# Shaping a nanobody against an AraC-like protein

A surface that mixes charged, polar and greasy groups poses an awkward chemical problem: a binder must cover the hydrophobic parts without stripping water from polar groups it cannot partner. The site here, on an AraC-like DNA-binding protein from Bacteroidota, was of that kind. Its helices and loops set methionines and tyrosines among glutamates, glutamines and lysines.

The target sequence, possibly one domain of the protein: MHIDDIKAVYAIKSRLQLNLNEPPNIALLAKEAHMSAPKLRKLFKQTFGKGVFEYYQSTRMQEAAQLLKEKRLTVSEAGYRLGFTNLSHFSRVFEQYMGMKPKKYQSQQ

The starting nanobody: EVQLVESGGGLVQAGESLRLSCAASGSLADANSVGWYRQPPGKQREGVAAIAVFDFLIYAESVKGRFAISKANAKNTVYLQMNSLRPEDTAVYYCKVGRGGGMYWGQGTQVTVSS

The predicted pose of the binder on its target:
């Protein structure tokens, strides 16, 4: 893996961590990194063990868990903060990624 | 689609230990979460322990300090080490895997803890 490629995929990871309420645009990220979308997907997964969208979603759910742990937000507010418009969808995704429904998770913190 | 098979359940005395295993038919390395649920007699299924994204560990308060979840990706297996078992831990234990497109359950293994 070329060192410029390594730097590019780390920069993309950092951008994903800063923009948790908007899904990544792979074509734009690849263009900014001066590589094709297929190459970006391959290198990102090779480097971080997850595809770009899966990394974004995993990070969103980790942030959701932190918001619920602090108990400053309701489950609804945490879901909306992270860009969900359907709370049933948020709950299902949270359970898929965190292994527990968000209300149950919050009650155990 | 992932198939999950639990094993290691049985009858034990209070204070003893058991180790549950869950063998997966597909890779666990790309799972979002893996975990254990249980259903006590006459009660609803409840979460026990999970390995969430980024290997974050979650335990129900009632089992903290007594149970330990782990996984072996090379064996596609999730474990639940259950120490200091109590009669209230009696339940059918289910393995669960969350990954893109769904959540998958095993068939369950019975754990019975006698006083």
């Amino acid at each position: 893996m070329h060192i410029d490629d390594i730097k590019a995929v780390y920069a993309i990871k950092s951008r994903l961590q800063l923009n948790l309420n908007e899904p990544p645009n792979i074509a734009l990220l690849a263009k900014e990194a001066h590589m094709s979308a297929p190459k970006l997907r391959k290198l990102f997964k090779q480097t971080f063990g997850k595809g770009v969208f899966e990394y974004y979603q995993s990070t969103r759910m980790q942030e959701a868990a932190q918001l619920l742990k602090e108990k400053r937000l309701t489950v609804s507010e945490a879901g909306y903060r992270l860009g969900f418009t359907n709370l049933s969808h948020f709950s299902r995704v949270f359970e898929q990624y965190m292994g527990m429904k968000p209300k149950k998770y919050q009650s155990q913190q | 689609e992932v198939q999950l098979v639990e094993s290691g359940g049985g009858l034990v005395q209070a204070g003893e230990s058991l180790r549950l295993s869950c063998a997966a038919s597909g890779s666990l390395a790309d799972a979002n979460s893996v975990g254990w649920y249980r259903q006590p007699p006459g009660k609803q299924r409840e979460g026990v322990a999970a390995i969430a994204v980024f290997d974050f560990l979650i335990y129900a308060e009632s089992v903290k300090g007594r149970f330990a979840i782990s996984k072996a990706n090379a064996k596609n297996t999730v474990y639940l080490q259950m120490n200091s078992l109590r009669p209230e831990d009696t339940a059918v234990y289910y393995c669960k895997v969350g990954r893109g497109g769904g959540m998958y359950w095993g068939q369950g293994t019975q754990v019975t803890v006698s006083s």

Every structure and every verdict on binding here came from computation, not from experiment. A script chose the substitutions, and each trial was compared with the working design, meaning the best one so far. Residues were numbered sequentially along each chain, with no antibody numbering scheme.

## CDR2 and its neighbouring loops

Trial 1 made A52G, removing a methyl group from the binder's CDR2. The starting design had no reliable placement on the target, so Ala52 had no contacts to report. The variant ranked worse and was dropped. It could not be placed reliably either, leaving no contacts to explain the result.

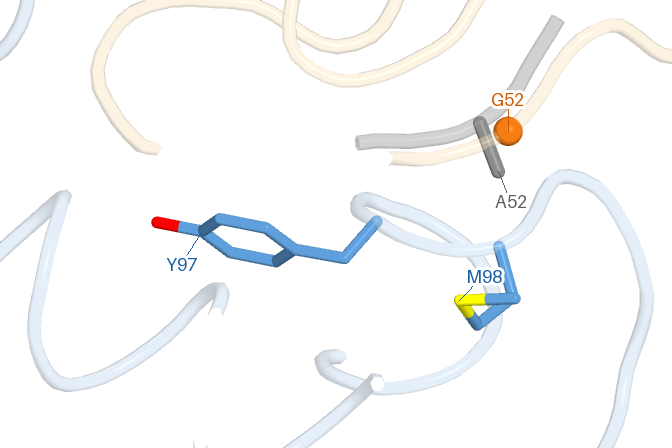
A52G beside target Tyr97 and Met98, with the old side chain gray, the new one orange and target residues blue. The close-ups each come from a single predicted structure, whose polar contacts are dashed; a bond that most other predictions lack is treated as absent in the text.

Trial 2 brought N32Q+Y59W, in CDR1 and CDR2, again with no dependable picture of the old residues. The predicted effect was positive, and this became the working design. The nanobody now had a defined position: its Gln32 hydrogen-bonded to target Glu54 and Gln96 and lay against Gln96 and Tyr97, while its Trp59 only grazed target Gln108. The longer amide side chain may have reached partners that asparagine could not, though neither substitution was tested alone.

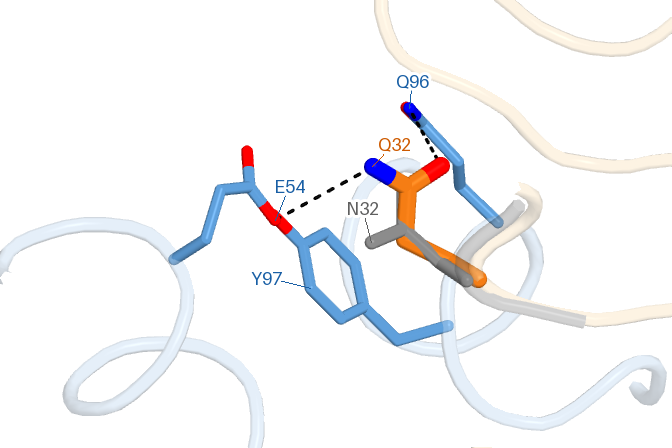
N32Q with target Glu54, Gln96 and Tyr97.

In trial 3, the substitutions were I58V+R99M. Binder Ile58, in CDR2, rested on target Met98, Met100 and Tyr105, and binder Arg99, in CDR3, just brushed target Gln96. The pair ranked better and was carried forward. Both new residues kept the partners of the old ones, so the contacts did not reveal why, or which change mattered.

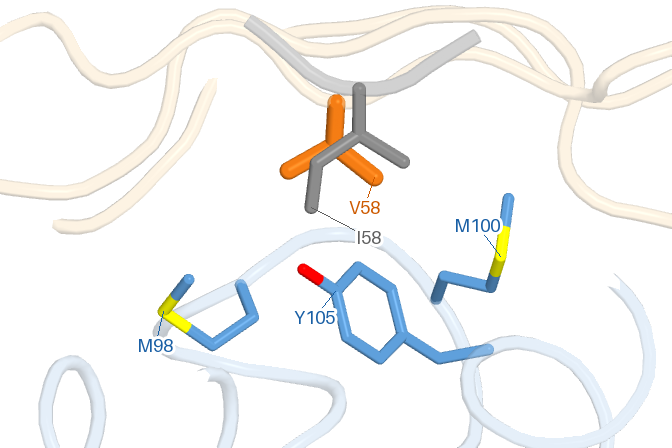
I58V with target Met98, Met100 and Tyr105.

## CDR3 and the middle of CDR2

Trial 4 tested M103F in CDR3, where the methionine lay against target Glu95 and Gln96. It was expected to reduce affinity, so the methionine stayed. The ring touched the same residues, but binder Lys96 traded a hydrogen bond to the backbone of target Glu95 for a salt bridge with that residue, and binder Gly100 lost its backbone hydrogen bond to target Gln96. The stiffer side chain may have nudged the loop, costing more than the salt bridge returned.

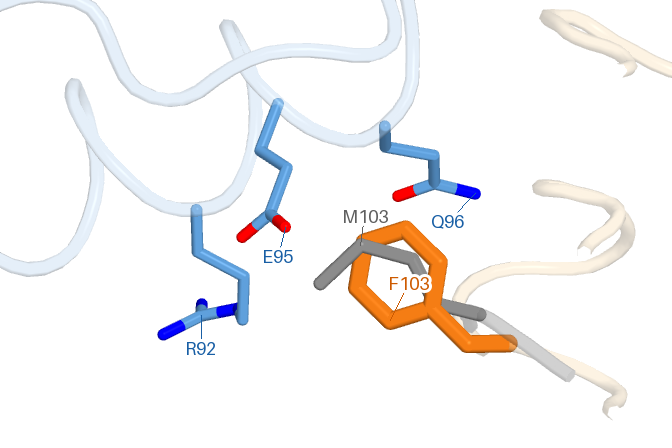
M103F with target Arg92, Glu95 and Gln96.

Trial 5 combined A52G+G98A. Binder Ala52 now sat against target Met98, and binder Gly98, in CDR3, had only a glancing contact with target Gln96. The result ranked far worse and was discarded. No trustworthy binding arrangement remained. Removing a packing methyl group or restricting a flexible glycine could each have contributed.

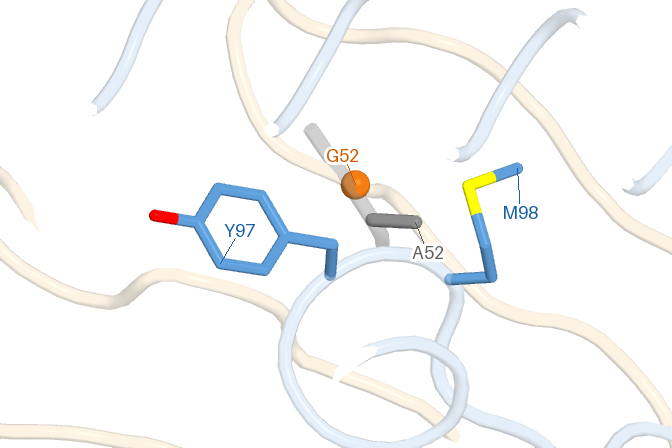
A52G with target Tyr97 and Met98.

Trial 6 made F54L in CDR2, where the ring nestled among target Lys50, Tyr55, Ser58 and Gln62. The predicted effect was strongly negative, and binder Phe54 was retained. The leucine variant could not be positioned with confidence. Since leucine is also hydrophobic, this patch probably called for the breadth and flatness of an aromatic ring.

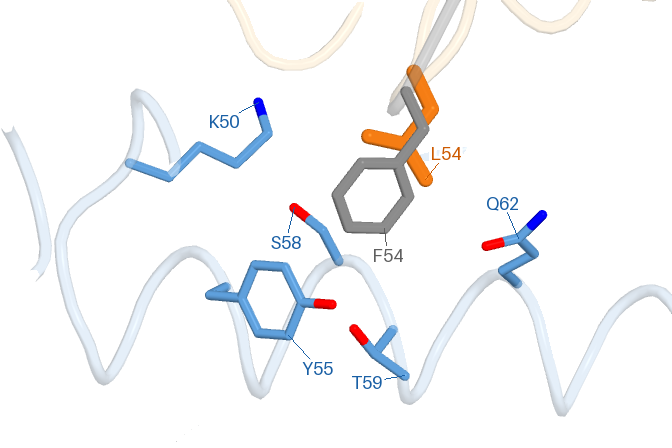
F54L with target Lys50, Tyr55, Ser58, Thr59 and Gln62.

With G100S+G102T, trial 7 gave two CDR3 glycines small polar side chains. The backbone of binder Gly100 hydrogen-bonded to target Gln96, which binder Gly102 scarcely reached. This design ranked far worse and was set aside. Both new residues merely skimmed Gln96, the hydrogen bond was gone, and binder Ala50 lost contact with target Gly99. The loop may have relied on a backbone shape that glycine adopts more easily than other residues.

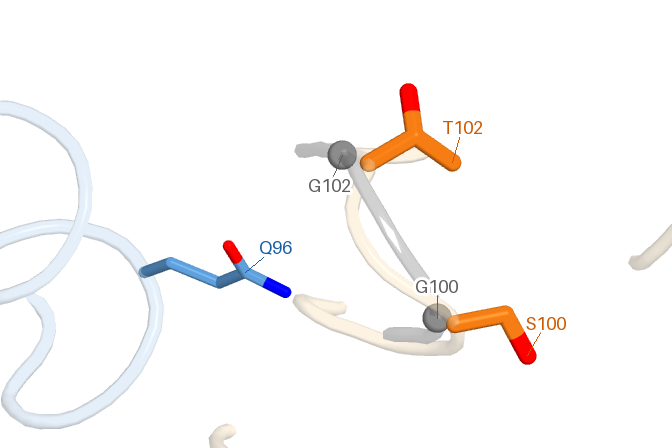
G100S+G102T with target Gln96.

Trial 8 altered two CDR2 rings through F54L+F56Y. Binder Phe54 touched target Lys50, Tyr55, Ser58 and Gln62, and binder Phe56 leaned on target Met98. The pair was expected to reduce affinity greatly and was not kept. No reliable complex emerged. F54L alone had already done as much, so the added hydroxyl at position 56 could not be judged.

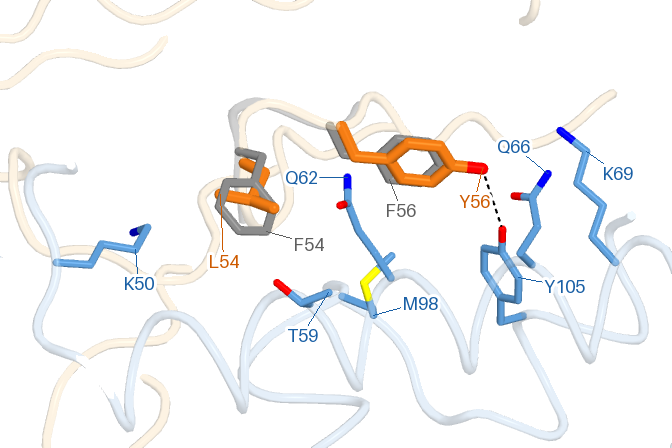
F54L+F56Y with target residues including Lys50, Gln62, Met98 and Tyr105.

## The target's Gly99 loop and the helix before it

Trial 9 introduced A50I+G102R. Binder Ala50, in CDR2, sat on target Gly99, while binder Gly102 was at the fringe of target Gln96. The variant ranked worse, leaving the working design unchanged.

The new residues kept those contacts, but others shifted. Binder Ser33 gained packing against target Tyr97, and binder Val53 against target Gln62 and Met98. Meanwhile binder Tyr37 lost its hydrogen bond to target Glu95, and binder Val58 came away from target Met100 and Tyr105. Either the branched isoleucine or the long arginine may have tilted the nanobody.

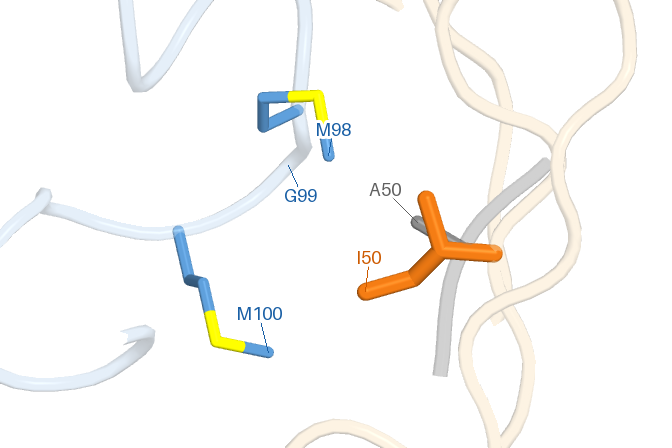
A50I with target Met98, Gly99 and Met100.

Trial 10 changed the same alanine, on target Gly99, with A50F alone. It was expected to enhance affinity, and it joined the working design. The ring covered both target Gly99 and Met100. Binder Lys96 gained packing and a salt bridge with target Glu95, plus a hydrogen bond to the backbone of target Gly99.

In exchange, binder Gln32 stopped packing against target Gln96, and hydrogen bonds were lost from binder Tyr37 to target Glu95 and from the binder's Trp59 backbone to target Gln108. Glycine leaves its backbone exposed, and a flat ring plausibly suited that open surface while also reaching the neighbouring methionine.

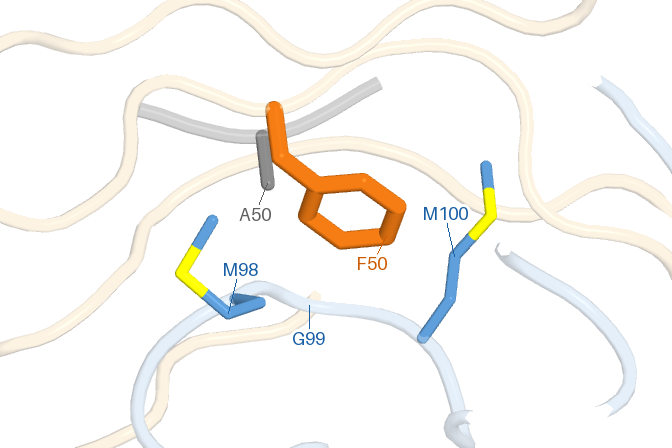
A50F with target Met98, Gly99 and Met100.

Trial 11 revisited M103F in this new setting, with the methionine still against target Glu95 and Gln96. The predicted effect was roughly neutral, and the substitution was not adopted. The ring kept both partners. Binder Gln32 regained packing with target Gln96, but binder Lys96 lost packing with target Glu95, and binder Met99 lost its backbone hydrogen bond to target Gln96. In both backgrounds, phenylalanine seemed to reshuffle nearby contacts without adding any of its own.

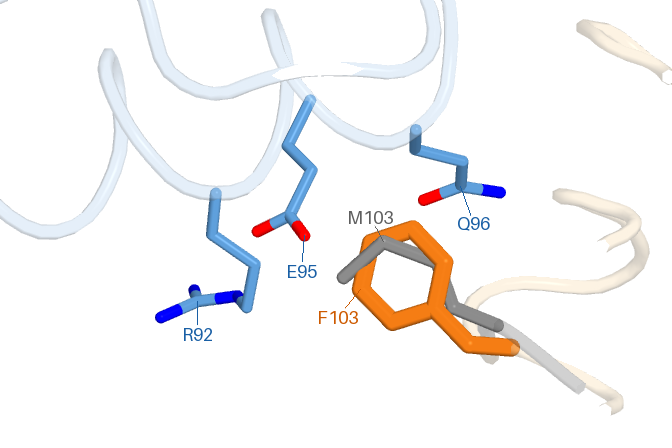
M103F beside target Arg92, Glu95 and Gln96.

Trial 12 paired F50Y+G102H. Binder Phe50 lay over target Gly99 and Met100, and binder Gly102 hardly met target Gln96. The design ranked far worse and was rejected. Its placement on the target became uncertain. A hydroxyl buried without a partner could have been responsible, but so could losing Gly102, since every pair that replaced this glycine ranked lower.

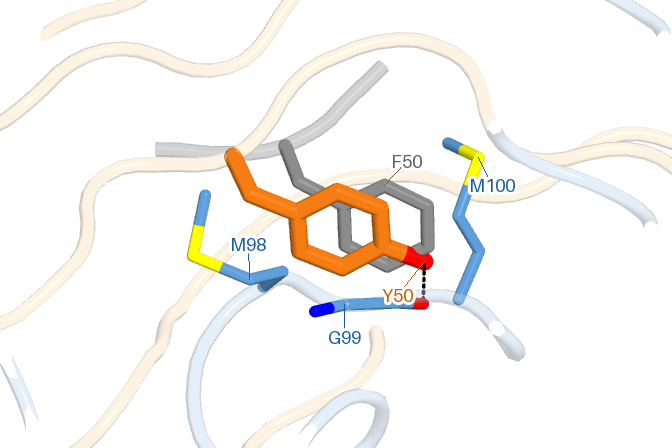
F50Y with target Met98, Gly99 and Met100.

## CDR1 and CDR2 against the target's helices

In trial 13, F54G+M103Q removed the ring that met target Lys50, Tyr55, Ser58 and Gln62, and put an amide where methionine met target Glu95 and Gln96. The predicted effect was strongly negative, so neither change was kept. The model offered no dependable binding mode. Given the result for F54L, losing the ring was a likely cause, while the glutamine's share remained unknown.

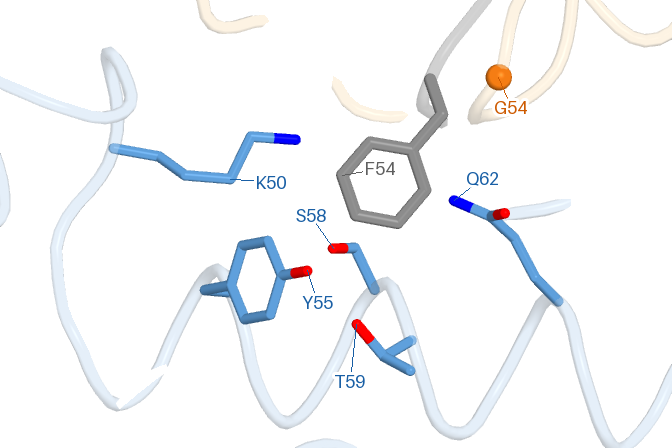
F54G with target Lys50, Tyr55, Ser58, Thr59 and Gln62.

Trial 14 made S33N in CDR1, where the serine hydrogen-bonded to the backbone of target Gln96. Predicted affinity fell sharply, and the serine stayed. The variant had no reliable position on the target. Asparagine can also form hydrogen bonds, but it is larger and probably did not fit so close to the target's main chain.

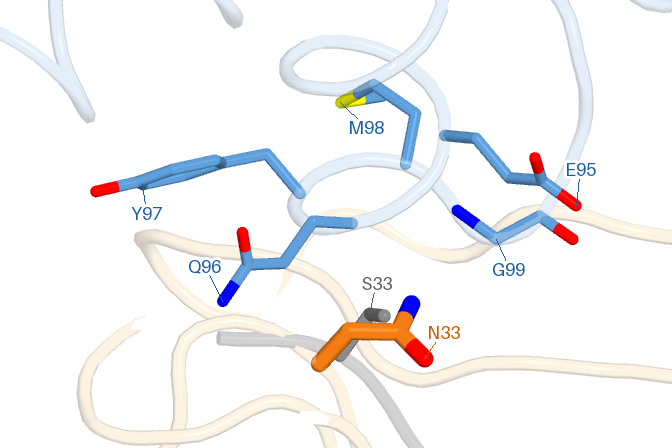
S33N with target Glu95, Gln96, Tyr97, Met98 and Gly99.

Trial 15 tried A52G+V58I. Binder Ala52 touched target Met98, and binder Val58 now rested on target Met100 and Tyr105. The pair ranked about the same, and the working design stood.

Binder Gly52 only brushed target Tyr97, while binder Ile58 lay against target Met98 and Tyr105. The backbone of binder Ala29 gained a hydrogen bond to target Lys50, and binder Gln32 and Tyr37 gained packing with target Gln96 and Met100, respectively. Binder Phe54, however, drew away from target Ser58 and Gln62. Isoleucine may have covered Met98 in the alanine's place, which would fit the poorer result for A52G alongside valine in trial 5. Yet A52G also ranked worse in the starting design, which had isoleucine, so any compensation depended on the background.

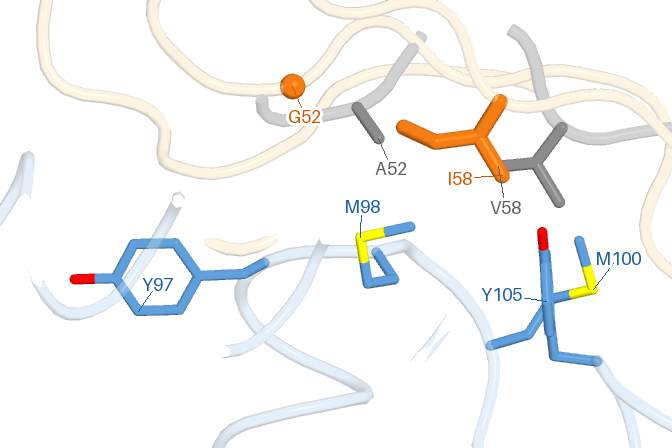
A52G+V58I with target Tyr97, Met98, Met100 and Tyr105.

Trial 16 tested Q32F, replacing the glutamine that hydrogen-bonded to target Glu54 and Gln96 and lay against Tyr97. It ranked far worse and was not retained. No credible complex was predicted. Phenylalanine cannot supply those hydrogen bonds, and it may have crowded the glutamate while leaving it without a partner.

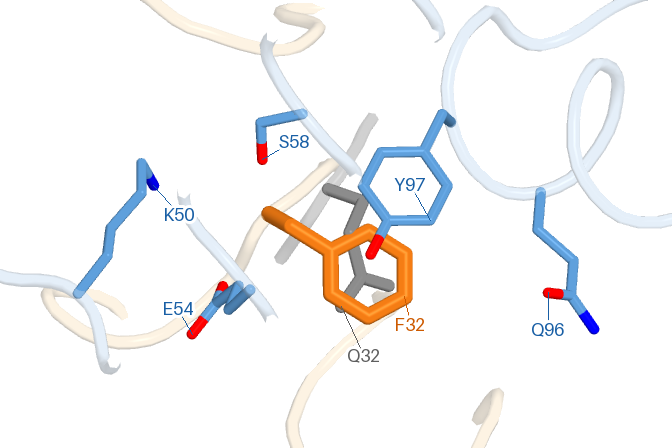
Q32F with target Lys50, Glu54, Ser58, Gln96 and Tyr97.

## The interface as a whole

The best design overall came from trial 10 and carried N32Q+A50F+I58V+Y59W+R99M. It ranked far better than the start, and its interface was predicted with confidence.

Its sequence: EVQLVESGGGLVQAGESLRLSCAASGSLADAQSVGWYRQPPGKQREGVAFIAVFDFLVWAESVKGRFAISKANAKNTVYLQMNSLRPEDTAVYYCKVGMGGGMYWGQGTQVTVSS

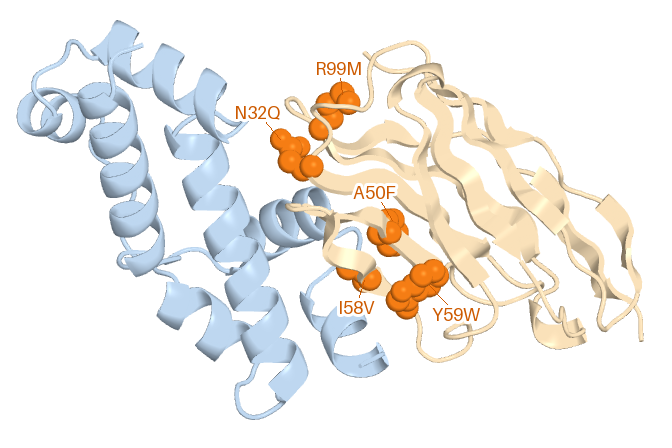
The final complex, with the target pale blue, the binder pale orange and the side chains that differ from the start as orange spheres.

The predictions favored a hydrophobic CDR2 with phenylalanine at two places: position 54, against target Lys50, Tyr55, Ser58 and Gln62, and position 50, over target Gly99 and Met100. Single substitutions supported both. Around them, binder Ala52 and Phe56 covered target Met98, binder Val53 met target Ser58 and Tyr97, and binder Val58 met target Met100 and Tyr105.

They also favored closely fitted polar groups. Binder Gln32 bridged target Glu54 and Gln96, and the small binder Ser33 reached the backbone of Gln96. Binder Lys96 paired with target Glu95 and, like framework Tyr37, hydrogen-bonded to the backbone of target Gly99, although neither binder residue was varied. In CDR3, the Met99 backbone bonded to target Gln96, and the flexible Met103 did at least as well as a ring.

The changes to avoid, by these predictions, were shrinking the ring at binder position 54, enlarging Ser33 to asparagine and trading the amide of Gln32 for a hydrophobic ring. Tyrosine at position 50 and replacements of the CDR3 glycines also looked unfavorable, though they were tested only in pairs. Overall, the models favored flat rings on the target's packing surfaces, well-sized partners for its polar groups and a CDR3 that kept its glycines.